Engineer: The target is the translation elongation factor EFTu/EF1A C-terminal domain-containing protein from Herpetosiphon.

Target sequence: MPIWIHFEFLWIPPHFGGHPNPPFETMMTLISWQKYGDSPNGEGRTIRWIEFDYDETTREGYARCQFLINTPLPQGWLEPGLLLELTFGNNRILAIGKIVEERNR

Starting binder: MRKSIGESILEQLLKDIQDKEVTEYQLKRSRDTAIRAYQVYGKDPYVRERFEEHTKIAKQVNKDNGFGVEFPKVE

The predicted pose of the binder on its target:
Amino acid sequence: MPIWIHFEFLWIPPHFGGHPNPPFETMMTLISWQKYGDSPNGEGRTIRWIEFDYDETTREGYARCQFLINTPLPQGWLEPGLLLELTFGNNRILAIGKIVEERNR
Amino acid sequence: MRKSIGESILEQLLKDIQDKEVTEYQLKRSRDTAIRAYQVYGKDPYVRERFEEHTKIAKQVNKDNGFGVEFPKVE
Repeated sequence: MPIWIHFEFLWIPPHFGGHPNPPFETMMTLISWQKYGDSPNGEGRTIRWIEFDYDETTREGYARCQFLINTPLPQGWLEPGLLLELTFGNNRILAIGKIVEERNR
Repeated sequence: MRKSIGESILEQLLKDIQDKEVTEYQLKRSRDTAIRAYQVYGKDPYVRERFEEHTKIAKQVNKDNGFGVEFPKVE
């Protein structure tokens, strides 16, 4: 069974270190937990972007993603409000996310 | 009034650094994340206000815990 994660996000502009291109469906990013980055379990996880909305004017969006590998997470790490840092596997921060409840469409 | 994602991020950052178990690492990451949100949204007066509040509290948390975090000028 896939594990889903839902977050709103801010897509960082390239001149602040972000990626030059907007997000796209099926892309894979790493996420790490902003608050728990120094935890033994705080190494990043790879997610696949299944569905998202993104406004290029505000650089704000909402994403529904699946974990690529279903390695168990510590309890409470999917609670709404937790902040995420998204990368392509380097130290460049692509986006800042905030976990939210799944939104109805 | 709908809150921007920048405001929402800053409010959560402020909540997180007031946790009794906050670490120097967490405070540094919070500073950096707050700067990024401010850089993107800083012309929004509500975001600017939240950023200034976060910086004020982060400096106090730094002092209260004896951390060595530096706070650059962001204008």

Analyst: Every outcome here is computed from a predicted structure, and nothing is measured.

Engineer: In the binder's second helix, R29 hydrogen-bonds to target Q34 and forms a salt bridge with E85. What does R29->E do?

Analyst: It ranks about level with the start, which stays the current lead. The binder adopts a different pose, with E29 against target P13 and paired with R59, so this says little about the original salt bridge's value.

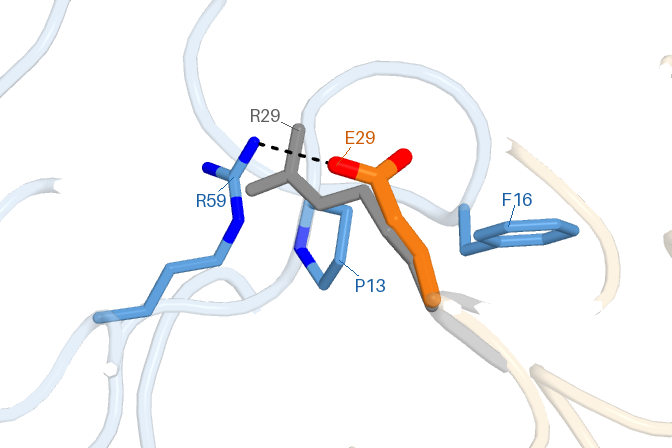
R29->E, with the old binder laid onto the new pose, shows the old side chain in gray, the new in orange and target P13, F16 and R59 in blue. The close-ups each come from a single predicted structure, whose polar contacts are dashed; only those that persist from model to model count as bonds in the text.

Engineer: What about T23->R, at a binder loop residue that grazes target D38?

Analyst: The calculation strongly disfavors it. No reliable pose emerges, so contacts cannot explain why.

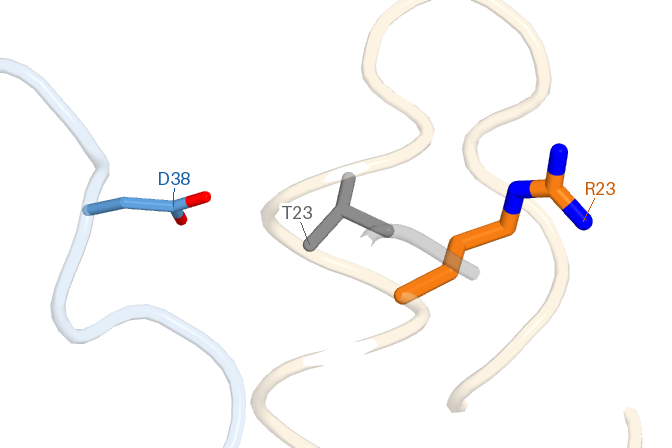
T23->R is shown near target D38, with the variant laid onto the earlier pose.

Engineer: Binder V40, in the second helix, rests on target L10 and P13. How does V40->R fare?

Analyst: It makes little difference and is not kept. Arginine retains those contacts, reaches target R59 and hydrogen-bonds to the backbone of T57 and T58. Its long hydrocarbon stem may substitute for valine.

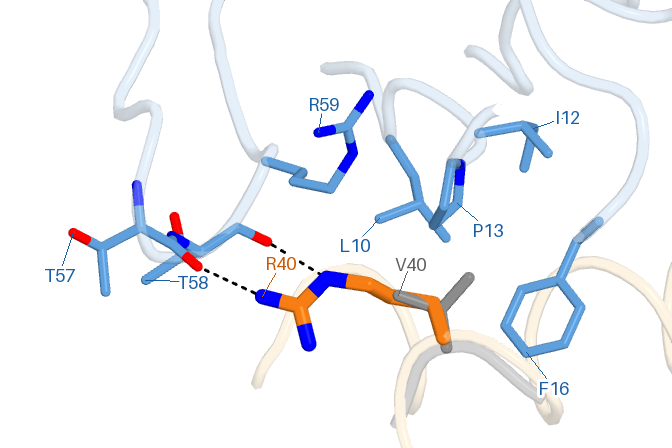
V40->R appears with target L10, P13, T57, T58 and R59.

Engineer: And S30->H, in the same helix, where serine only brushes target Q34?

Analyst: The result is essentially a tie, so serine stays. Histidine also just skims Q34, and contact changes elsewhere, including a salt bridge from binder D16 to target K35, bring no net gain.

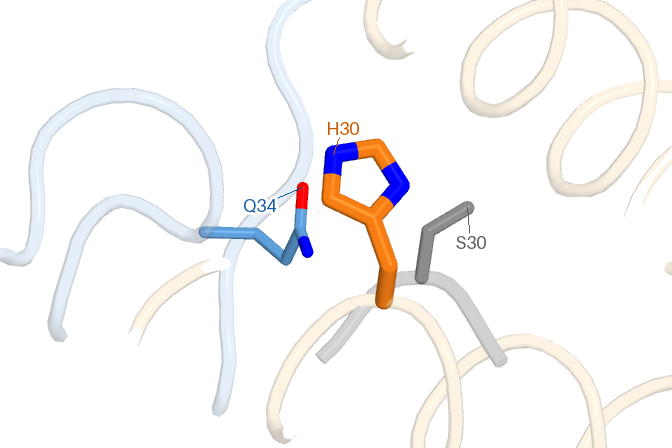
S30->H is drawn beside target Q34.

Engineer: In the binder's first helix, L13 leans on target L83. What happens with L13->R?

Analyst: This variant underperforms in silico. Arginine still meets L83 and hydrogen-bonds to target Q34, while binder R29 loses its backbone hydrogen bond with that residue. A long, charged side chain may crowd this spot.

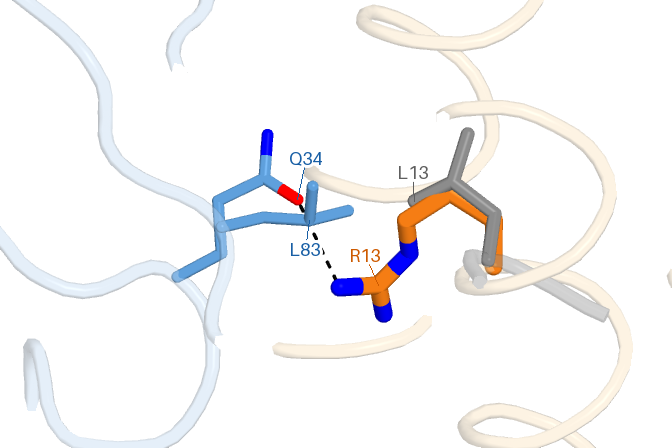
L13->R is shown with target Q34 and L83.

Engineer: Binder I9, also in the first helix, nestles against target L10, L83 and I96. How about I9->Y?

Analyst: It is disfavored by the calculation. Tyrosine hydrogen-bonds to the target backbone at E8, I96, G97 and K98 but leaves L10, and binder R2 ends up near the like-charged target R103. This hydrophobic patch probably suits a compact, nonpolar side chain better.

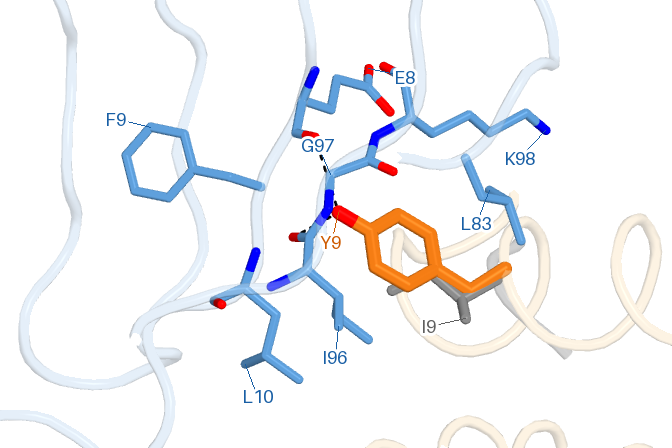
I9->Y appears among target E8, L10, L83, I96, G97 and K98.

Engineer: Back at binder L13 and its contact with target L83, what does L13->A give?

Analyst: It outperforms the start in silico by a wide margin and becomes the current lead. Alanine hardly reaches L83, but binder Q12 now lies against target K98, and binder Q26 against target K35. Given the arginine result, a small residue may let the helices settle better. Binder I9 loses target L10 with either edit, so that loss cannot explain the difference.

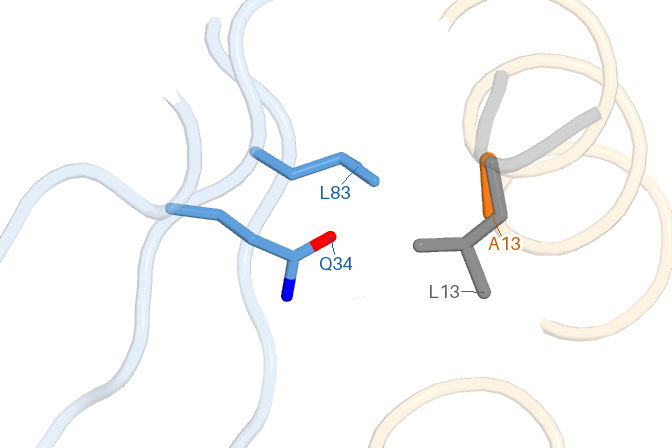
L13->A is drawn with target Q34 and L83.

Engineer: Binder K20 sits in a loop without lasting target contact. What about K20->P?

Analyst: The ranking hardly moves, and lysine stays. Proline makes no stable contact either, and the loop seems to tolerate its rigidity.

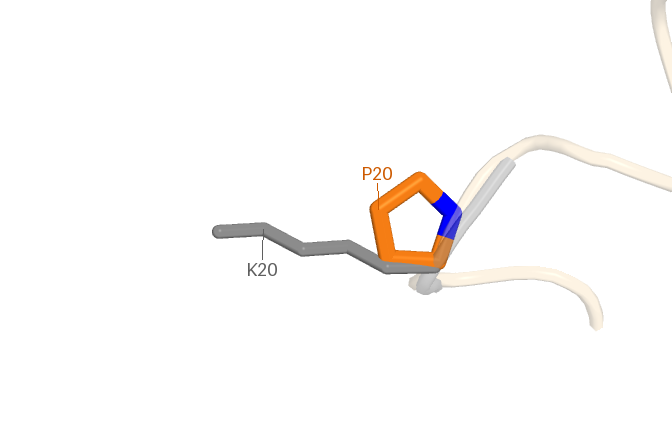
K20->P is shown with no target residue close enough to draw.

Engineer: And M1->H, at the binder's N-terminus, which also lacks a consistent target partner?

Analyst: The calculation favors it, so the current lead now carries H1 and A13. Histidine has no regular partner either, and the contacts leave the gain unexplained.

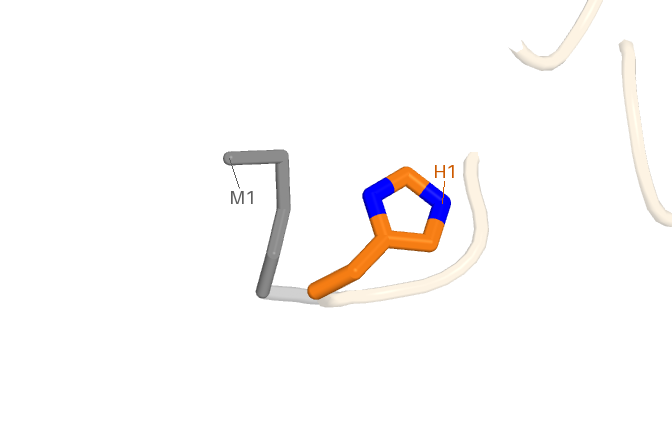
M1->H appears without nearby target residues.

Engineer: Binder E70, in a loop near the other end, does not steadily engage the target. How does E70->P compare?

Analyst: It comes out about even and is set aside. Proline likewise stays out of the interface.

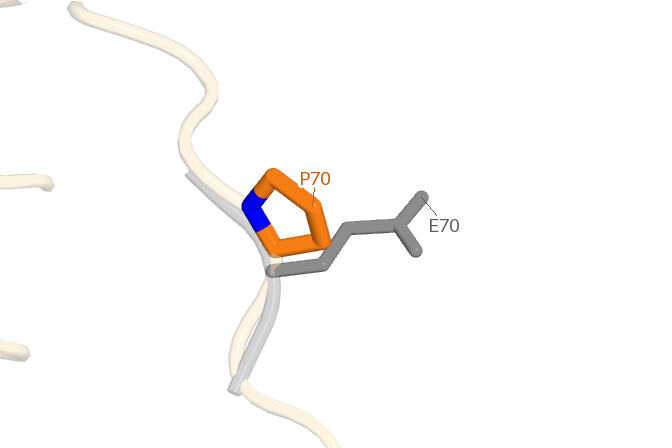
E70->P is drawn with no target residue in range.

Engineer: In the current lead, binder R29 touches target Q34 and pairs with E85. What does R29->L do?

Analyst: Leucine underperforms in silico. It keeps the Q34 contact but cannot form the salt bridge, which suggests that charge pairing matters in this pose. The earlier glutamate variant held level in a different pose.

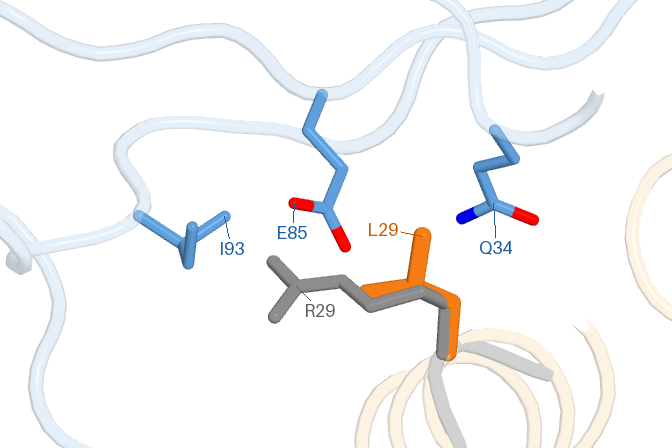
R29->L is shown with target Q34, E85 and I93.

Engineer: Binder Y25, early in the second helix, covers target loop residues G37 and D38. What about Y25->D?

Analyst: That edit is disfavored by the calculation. Aspartate loses G37 and puts a negative charge beside D38, where repulsion is likely. Binder Q26 also loses its hydrogen bond to target K35, and binder R29 switches from target E85 to D38.

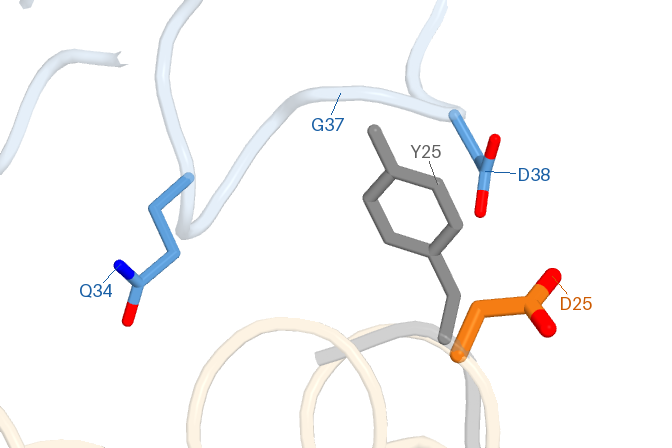
Y25->D appears with target Q34, G37 and D38.

Engineer: Next door, binder Q26 lies against target K35 and hydrogen-bonds to its backbone. How does Q26->Y fare?

Analyst: In silico it underperforms badly, and the binder cannot be placed with confidence. Perhaps the bulky ring cannot reproduce glutamine's hydrogen bond, but there are no dependable contacts to confirm that.

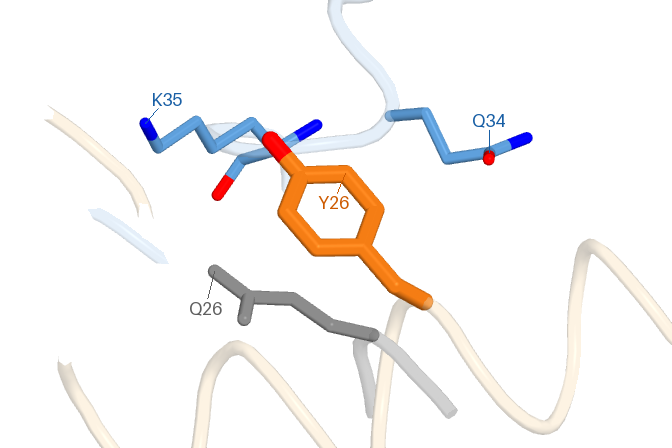
Q26->Y is shown near target Q34 and K35, with the variant laid onto the earlier pose.

Engineer: What does Y25->H do to the binder, replacing the tyrosine over target G37 and D38?

Analyst: The calculation disfavors it. Histidine hydrogen-bonds to D38 but loses G37, and binder Q26 no longer rests against target K35. Since both replacements give up G37, tyrosine's broad ring probably matters, beyond simply avoiding a negative charge.

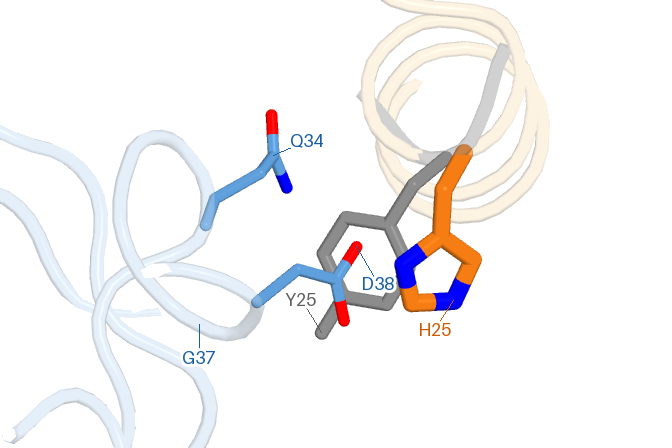
Y25->H is drawn with target Q34, G37 and D38.

Engineer: Binder loop residue D19 pairs with target K35 in the start but only grazes it in the current lead. And D19->S?

Analyst: There is no appreciable change, so aspartate stays. Serine has no lasting target contact, suggesting that this light touch contributes little.

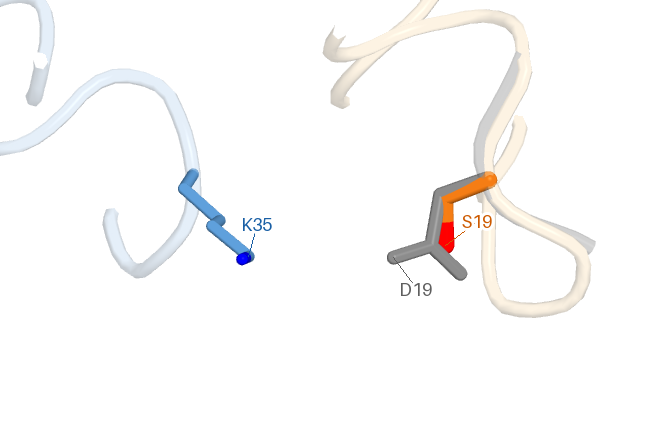
D19->S appears near target K35.

Engineer: In the second helix, binder R36 lies across target I12, I93 and I96. What happens with R36->K?

Analyst: The two rank about equally, and arginine is retained. Lysine meets the same isoleucines, so the hydrocarbon stem common to both side chains is probably what counts.

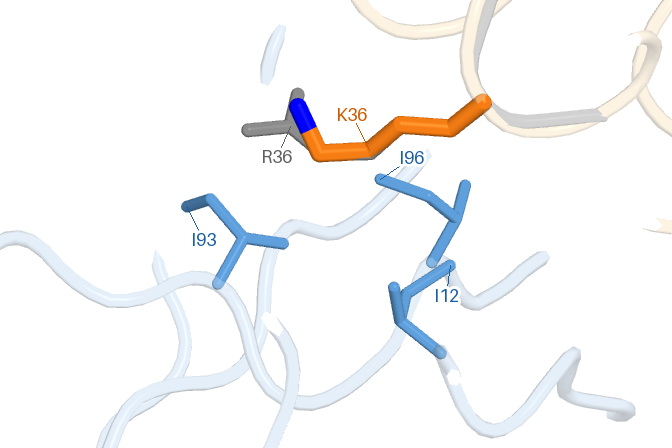
R36->K is shown with target I12, I93 and I96.

Engineer: Further along that helix, binder Y41 contacts target L10 and E60, hydrogen-bonding to E60 and the backbone of T58. How about Y41->Q?

Analyst: It outperforms the current lead in silico and is carried forward. Glutamine preserves the hydrogen bonds and the L10 contact. Binder I5 and I9 now reach target L10, while binder V40 shifts from target P13 to R59. A slimmer side chain may let its neighbors close around L10.

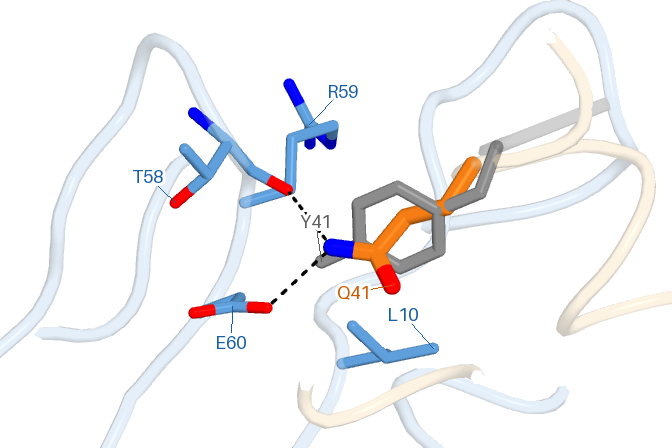
Y41->Q is drawn with target L10, T58, R59 and E60.

Engineer: Which design ranks highest overall?

Analyst: The one combining M1->H, L13->A and Y41->Q. It far outperforms the start in silico, and its interface is predicted with confidence.

Final binder: HRKSIGESILEQALKDIQDKEVTEYQLKRSRDTAIRAYQVQGKDPYVRERFEEHTKIAKQVNKDNGFGVEFPKVE

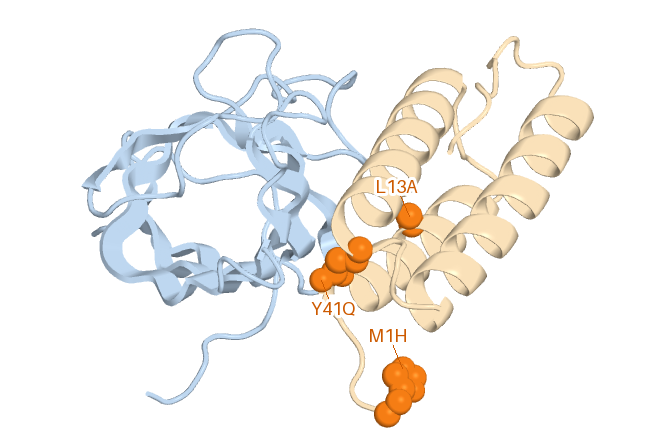
The whole final complex shows the target in pale blue, the binder in pale orange and the side chains that differ from the start as orange spheres.

Engineer: What does this target want from a binder?

Analyst: In the binder's first helix, the predictions favor compact hydrophobic I9 against target L10, L83 and I96, with a small residue at position 13. Binder I5, S8 and Q12 also contact the target strands, though no variant tests them.

In the second helix, they favor Y25's ring over target G37 and D38, Q26 bonding to the target's K35 backbone and, in this pose, positive R29 opposite target E85. Positions 36 and 40 accept side chains with hydrocarbon to bury, while position 41 does better with glutamine than tyrosine beside target T58 and E60.

They argue against tyrosine at binder positions 9 or 26, arginine at 13 or 23, leucine at 29, and aspartate or histidine at 25. Extra hydrogen bonds alone do not ensure better predicted binding, and the favored interface edits are smaller side chains that appear to let their neighbors fit more closely.